# Side-chain swaps in a minibinder against a Pelagibacterium GTA-gp10 family protein

The target was a GTA-gp10 family protein from Pelagibacterium.

Target sequence: MAIPTKGEHTVTVGAGEFTLAFTLGACAAIEGQFEGRGLQSILADVQGDDPKVTTLLVIIWAGLKKHHSLTLDEVGDLVTMEEAPLWGEAIAKGLASGSSEARGEANPRKAAKAR

Starting binder sequence: HKTKQEIFEEKFDRHERRFHRSRKRYLEGGKTKENLKQLWKDLWDLIEVALNGVLDAMADAAN

The two are predicted to dock like this:
């Protein structure tokens, strides 16, 4: 049995099981793809009517860096348009678990889910 | 009497439900351009809520 890794979220899609980890290195990788722009600024640009699939792919790619060795092009081939919203939800869930851990013994919703 | 973490988790849960309704509407109610736009909007809103929540939590822990 694998020990759960805090601050990570595993998504299951047609191609298999993938683990997202939003470490400081993942954040730096995202900012590097956007000329050093901060994450909040990057997300402000995606608010609107037009989907920003490139931005989504960069975030997924960065989240996969810790556990997977995929290039951005390979992530683009991996993520289908039908499954893209599932990947986005996984990003949100991975980030949300970080809020609970940052506040210490805040609500144990991830622990309850693992049981 | 609600903690900041409880307020955040309630907000995240509301946006997660909104995302799931939009996704269901797109998949079952018609794959129209309007339904797709709403799905993507609700998805990015959910991601933004999560990011702001973790940044707020980190700022509070530092204080």
């Amino acid at each position: 049995m694998a020990i759960p890794t805090k601050g990570e979220h595993t998504v299951t899609v047609g191609a298999g099981e993938f683990t997202l980890a939003f470490t400081l290195g993942a954040c730096a990788a995202i900012e590097g793809q956007f000329e050093g722009r901060g994450l909040q600024s990057i997300l402000a640009d995606v608010q609107g009517d037009d989907p920003k699939v490139t931005t989504l792919l960069v975030i997924i790619w960065a989240g996969l860096k810790k556990h997977h060795s995929l290039t951005l092009d390979e992530v683009g081939d991996l993520v289908t348009m039908e499954e893209a919203p599932l990947w986005g939800e996984a990003i949100a869930k991975g980030l949300a678990s970080g809020s609970s851990e940052a506040r210490g013994e805040a609500n144990p919703r991830k622990a309850a889910k693992a049981r | 009497h609600k903690t900041k973490q409880e307020i955040f988790e309630e907000k995240f849960d509301r946006h997660e439900r909104r995302f799931h309704r939009s996704r269901k509407r797109y998949l079952e109610g018609g794959k129209t351009k309007e339904n797709l736009k709403q799905l993507w909007k609700d998805l990015w809103d959910l991601i933004e809520v999560a990011l702001n929540g973790v940044l707020d939590a980190m700022a509070d822990a530092a204080n």

All structures and outcomes below were computed, not measured, and reflect the predicted binding interface.

## Q5E/F8L/L43E

Q5E/F8L/L43E was predicted to make no difference to binding. On the binder's first helix, E5 stayed against target R103 but lacked the hydrogen bonds Q5 had made to target S99 and R103. The smaller L8 left target A96 and S99. On the second helix, E43 kept its predecessor's contact with target G88, hydrogen-bonded to that residue's backbone and reached target P85. Gains and losses may have cancelled, and the starting design remained the baseline.

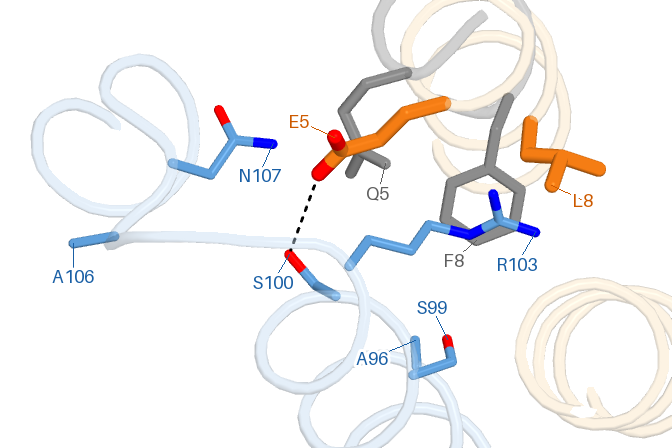
Q5E and F8L near target A96, S99 and R103, with old side chains gray, new ones orange and target residues blue. In every panel, a dashed line is a polar contact in that particular model; the text counts only contacts that most of the models share.

## F12H/E16Q/A50G

For F12H/E16Q/A50G, the predicted result was a large loss of binding relative to the baseline. H12 hydrogen-bonded to the backbone of target A92 but no longer lay against target K93, and neutral Q16 gave up the salt bridge to that lysine. G50 lacked the methyl group that had fitted against target A92, L95 and A96, and glycine also tends to destabilize helices. All three swaps loosened the hold on one target helix, a plausible cause of the loss. None was kept.

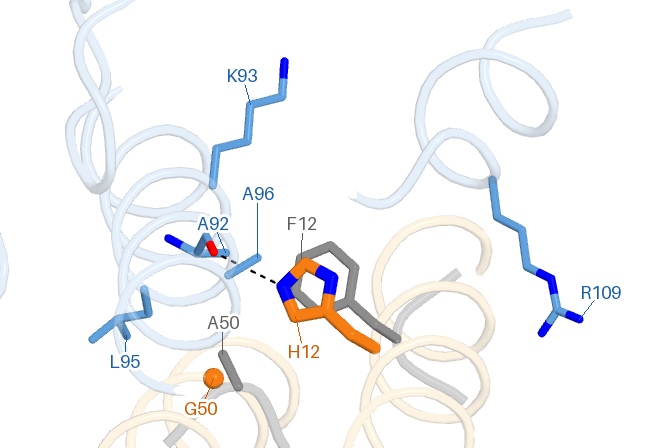
F12H and A50G beside target A92, K93, L95 and A96.

## I47S/A57D

With I47S/A57D, predicted affinity fell sharply. The mutant could not be placed reliably on the target, so its contacts were unknown. In the baseline, I47 lay against target L43, G88 and I91, and A57 against target S99 and R103. Putting a small polar serine at a hydrophobic site was a likely liability, although the aspartate could also have contributed. The baseline stood.

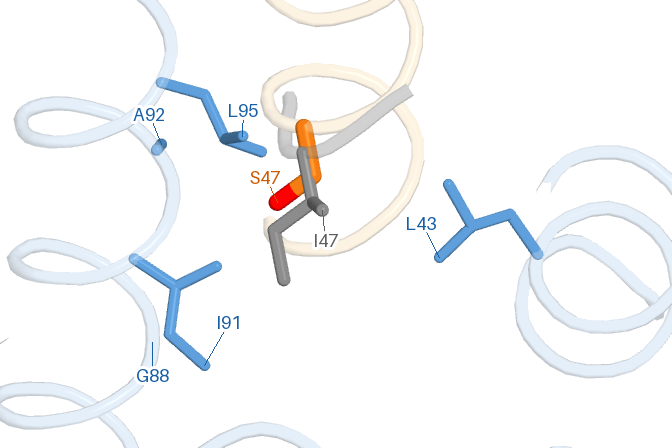
I47S with target L43, G88 and I91.

## Q5F/F19D/L51I

Q5F/F19D/L51I weakened the modelled interaction. F5 could not reproduce the glutamine's hydrogen bonds and found no lasting partner. D19 replaced a ring resting on target P85 and E89 with a negative charge near that same glutamate, which was probably unfavorable. I51 kept the contact with target L39 but exchanged target Q40 and L43 for I42. The mutant was discarded.

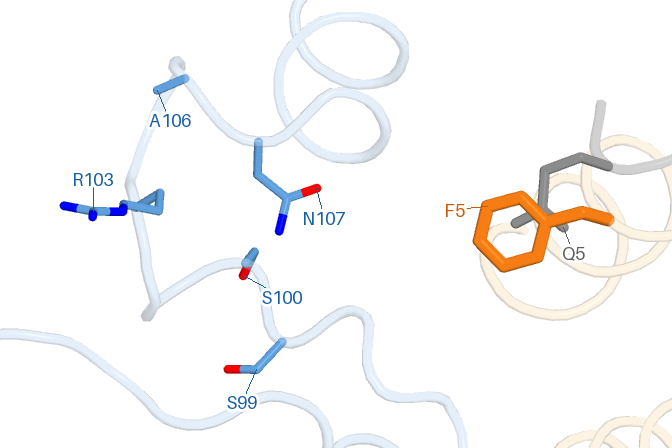
Q5F near target S99, S100 and R103.

## H20K/L36F/V54F

H20K/L36F/V54F was predicted to improve binding. On the second helix, V54 had touched only target G98 and S99. The larger F54 extended to target F22, C27 and L95, while its backbone hydrogen-bonded to target S99. On the first helix, K20 turned a hydrogen bond with target E89 into a salt bridge, despite lying near the positive target K93. Position 36 had no consistent contact before or after. Added hydrophobic burial and charge pairing could both explain the gain, and this mutant became the baseline.

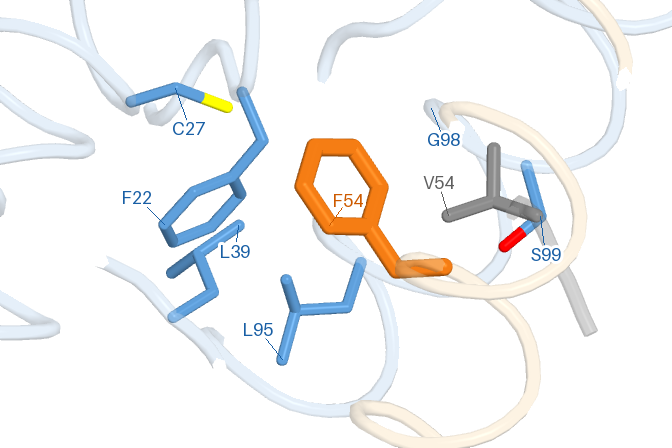
V54F among target F22, C27, L95, G98 and S99.

## F19K/L51P

When F19K/L51P was examined, predicted binding fell far below the baseline. No dependable bound arrangement emerged. F19 had covered target P85 and E89, and L51 had sat against target I42, L43 and L95. Proline lacks a backbone amide hydrogen and may have distorted the second helix, but its effect could not be separated from the loss of the ring at 19. Neither swap was retained.

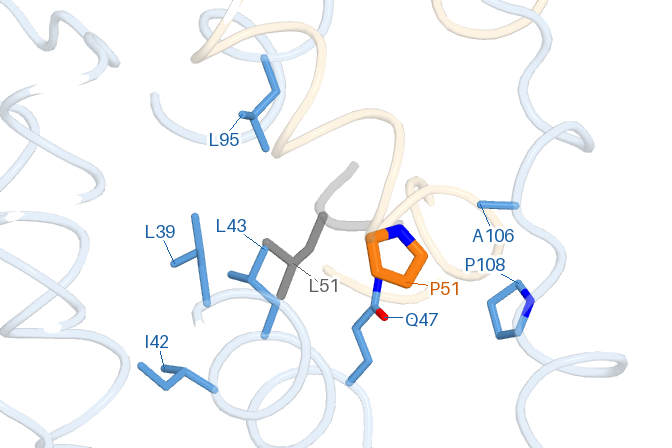
L51P near target L39, I42, L43 and L95.

## R23L/L43V/L46K

Under R23L/L43V/L46K, computed affinity dropped steeply. L23 contacted target M81 instead of L86, and the shorter V43 touched target P85 instead of G88. K46 formed a salt bridge with target E89 but abandoned the leucine's packing on target A92. Binder E16 also lost its salt bridge to target K93, and binder F19 left target P85. The new ion pair apparently could not offset these disruptions, and the baseline was unchanged.

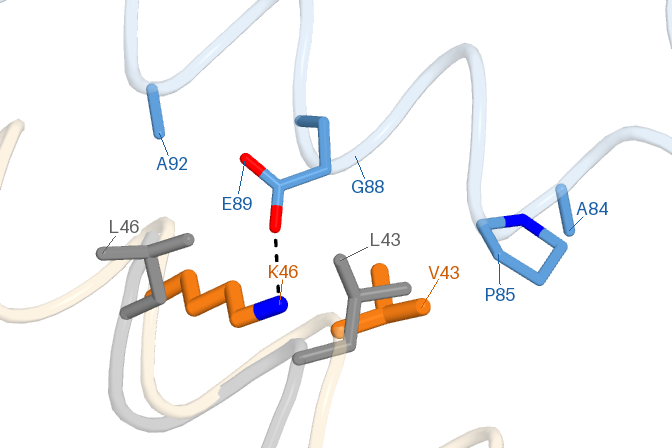
L43V and L46K beside target P85, G88, E89 and A92.

## F12Y/E48F/F54Y

F12Y/E48F/F54Y left the predicted interaction about as it was. Both tyrosines preserved the ring contacts of the phenylalanines and added backbone hydrogen bonds, Y12 to target K93 and Y54 to target F22. F48 touched target L43 as well as V46 and Q47. The extra bonds may only have repaid the cost of removing the hydroxyls from water. The swaps were not adopted.

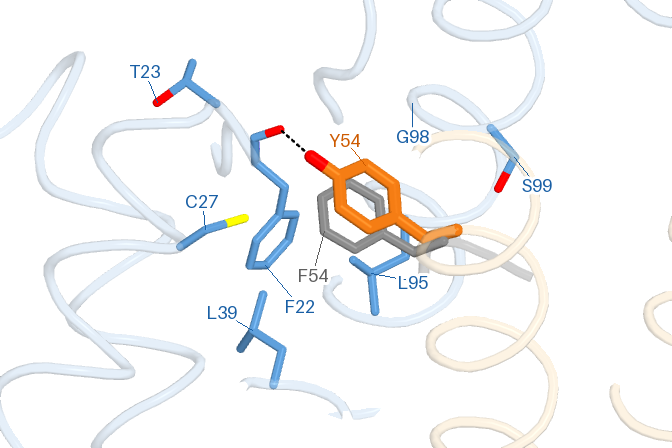
F54Y with target F22, C27, L95, G98 and S99.

## F19W/L46I

F19W/L46I was predicted to impair binding. W19 still met target P85 and E89, and I46 still met target A92, so the direct contacts did not explain the result. Binder K20, however, lost its salt bridge to target E89, perhaps because the altered side chains shifted the local fit. The baseline was retained.

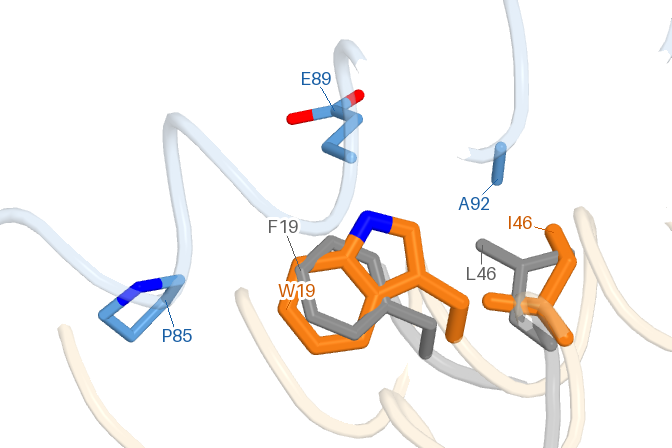
F19W and L46I against target P85, E89 and A92.

## F19Y/A61G

The F19Y/A61G mutant showed a loss in predicted binding. Y19 hydrogen-bonded to target E89 and the backbone of target P85, but stopped packing on the proline. The salt bridge between binder K20 and target E89 again disappeared. Position 61 only grazed target A102 in either form, though glycine may have frayed the helix end. The new polar bonds seemed insufficient compensation, and the mutant was dropped.

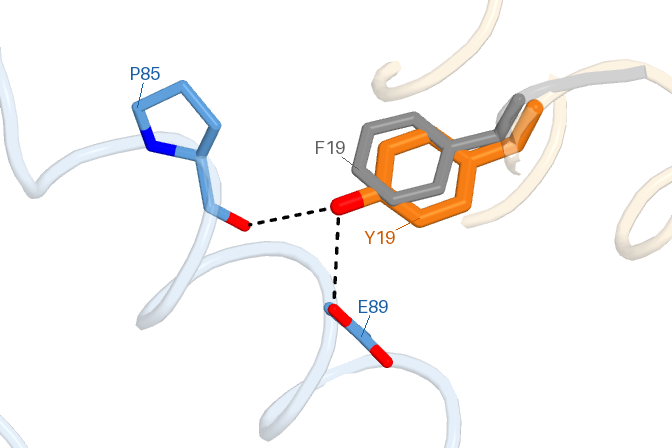
F19Y beside target P85 and E89.

## K4P/I47V/F54Y

With K4P/I47V/F54Y, predicted affinity held steady. P4 largely withdrew from target R103, and V47 kept its contact with target G88 but fell short of target I91. Y54 again added a hydrogen bond to the backbone of target F22. In this combination, a smaller but still hydrophobic residue at 47 appeared tolerable. The baseline stayed in place.

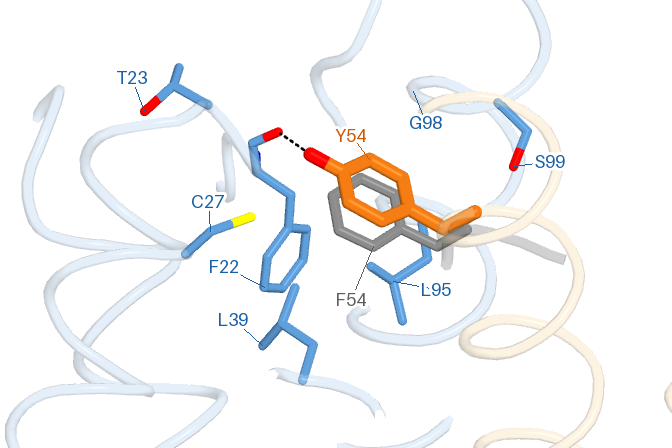
F54Y near target F22, T23, C27 and L95.

## K20L/W44F

K20L/W44F had no clear effect on the modelled interaction. L20 gave up the salt bridge to target E89 but also removed a positive charge near target K93. F44 retained the tryptophan's contacts with target P51 and L56, losing target V46. The result suggested that the K20 salt bridge was dispensable, so its loss alone probably did not explain the earlier declines. Neither swap was carried forward.

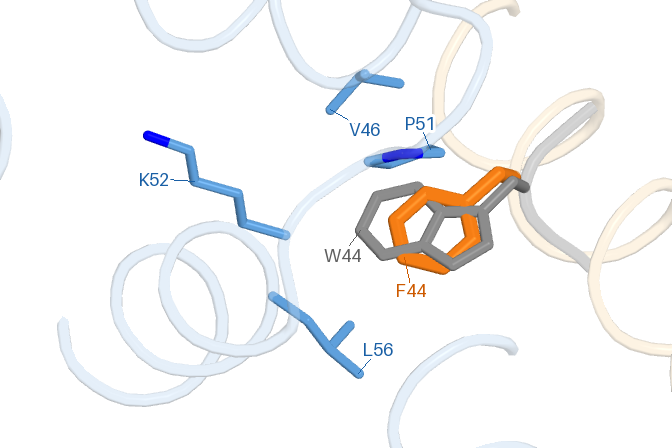
W44F with target V46, P51 and L56.

## H1S/R23D

H1S/R23D was predicted to strengthen binding. Neither residue at the binder's N-terminus engaged the target, and D23 lost the contact that R23 had made with target L86. Elsewhere, binder Q5 regained a hydrogen bond to target S99, while the F54 backbone lost one. These contacts did not account for the gain, although the binder's more negative net charge might have played a part. This mutant became the baseline.

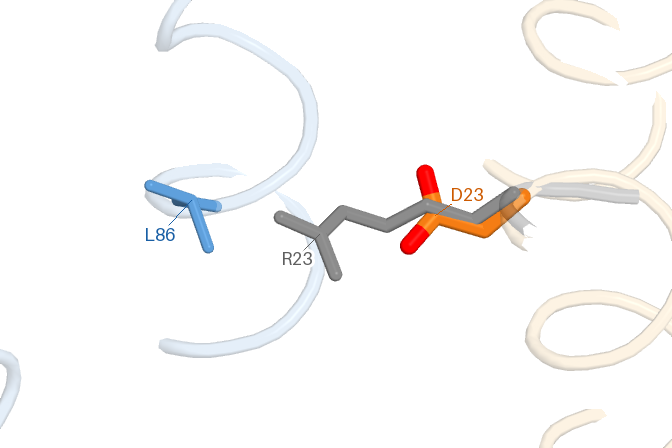
R23D near target L86.

## R21K/G29K/K33R

For R21K/G29K/K33R, the computed result was parity with the baseline. None of these positions, on the first helix and early in the second, made a lasting target contact before or after the swaps. That was consistent with the unchanged outcome, and the swaps were set aside.

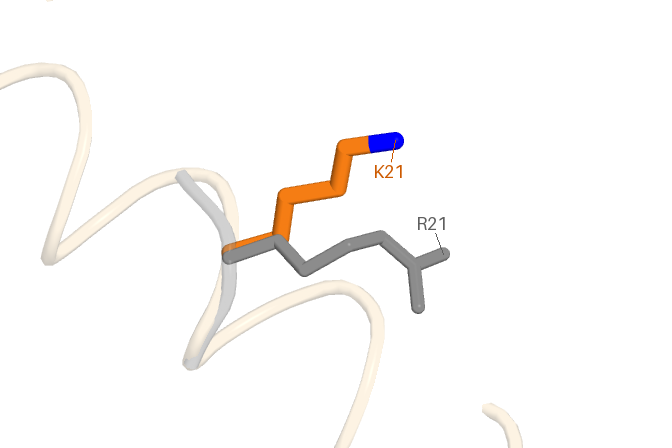
R21K, with no target residue close enough to be drawn.

## F54Y/A62N

After F54Y/A62N, predicted affinity remained level. Y54 hydrogen-bonded to the backbone of target F22 and stayed on target L95 and G98, but no longer packed on target F22 or C27. Position 62 remained clear of the target. As in the earlier mutants containing Y54, the hydroxyl brought no evident advantage, and the baseline was kept.

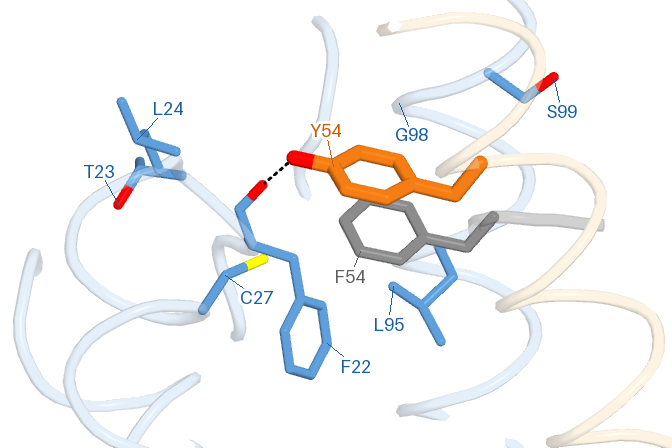
F54Y among target F22, C27, L95 and G98.

## K4F/F19A/E48R

K4F/F19A/E48R greatly weakened the predicted interaction. F4 settled on target A96 and S99 rather than R103, while A19 lost the ring's contacts with target P85 and E89. R48 hydrogen-bonded to the backbone of target V46 but left target Q47. Binder Q5 lost contacts with target S99 and R103, and binder F8 moved onto target A92 as F12 left it. This pattern suggested that the first helix had slipped along the target. The mutant was rejected.

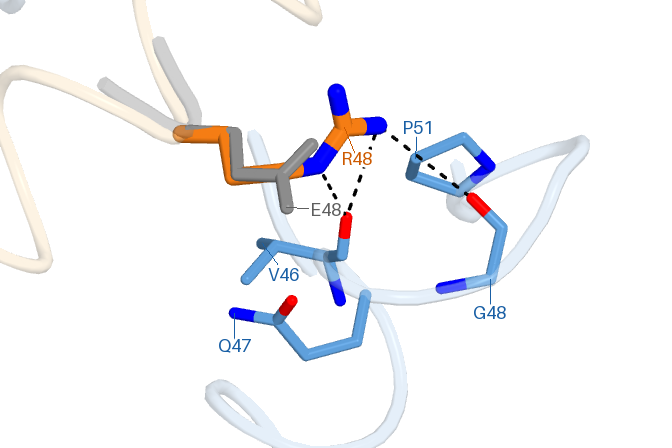
E48R beside target V46, Q47 and G48.

## F12Y/F36Y/D60A

F12Y/F36Y/D60A was predicted to leave binding about the same. Y12 stayed on target A92 and A96 but left K93, and Y36 only brushed target P51 and M81. A60 gave up its salt bridge to target R103, and binder E16 lost the one to target K93. New contacts, including a hydrogen bond from binder Q5 to target S100, may have compensated, or these ion pairs may have contributed little. The baseline was not replaced.

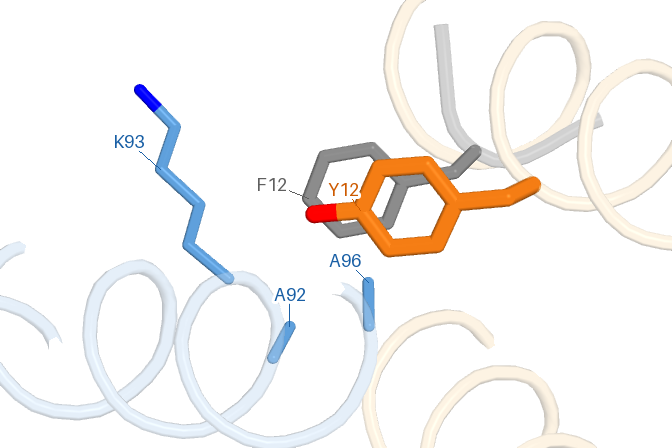
F12Y against target A92, K93 and A96.

## Final design and target preferences

The best design combined H20K/L36F/V54F with H1S/R23D. Its predicted binding was far better than that of the starting design, and its interface was modelled with confidence.

Final binder sequence: SKTKQEIFEEKFDRHERRFKRSDKRYLEGGKTKENFKQLWKDLWDLIEVALNGFLDAMADAAN

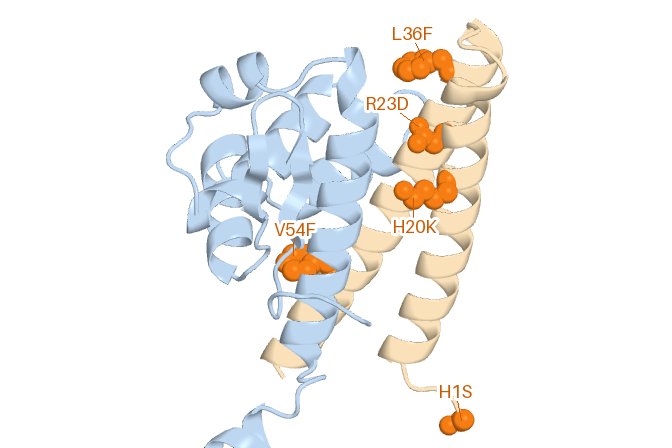
The final complex, with the target pale blue, the binder pale orange and side chains that differ from the start as orange spheres.

Because swaps were always made in groups, preferences at single positions remained inferences. The predictions favored a largely nonpolar face on the binder's second helix. It placed an aromatic residue at 44 against target P51 and L56, L46 and a small A50 against target A92, and aliphatic residues at 47 and 51 against target I91 and L95, respectively. At 54, phenylalanine or tyrosine suited the patch formed by target F22, C27, L95 and G98.

On the first helix, the predictions favored phenylalanine or tyrosine at 12, over target A92 and A96, and phenylalanine at 19, over target P85 and E89. Every mutant that replaced F19 fared worse, even with another aromatic residue. The salt bridges made by binder E16, K20 and D60 could each be lost without a net predicted penalty, and extra hydrogen bonds did not reliably help.

The changes to avoid, judging from the mutants with large predicted losses, were proline or glycine within the second helix's binding face, serine at 47 and lysine at 46. Overall, the predictions favored intact helices and close hydrophobic packing over added polar contacts.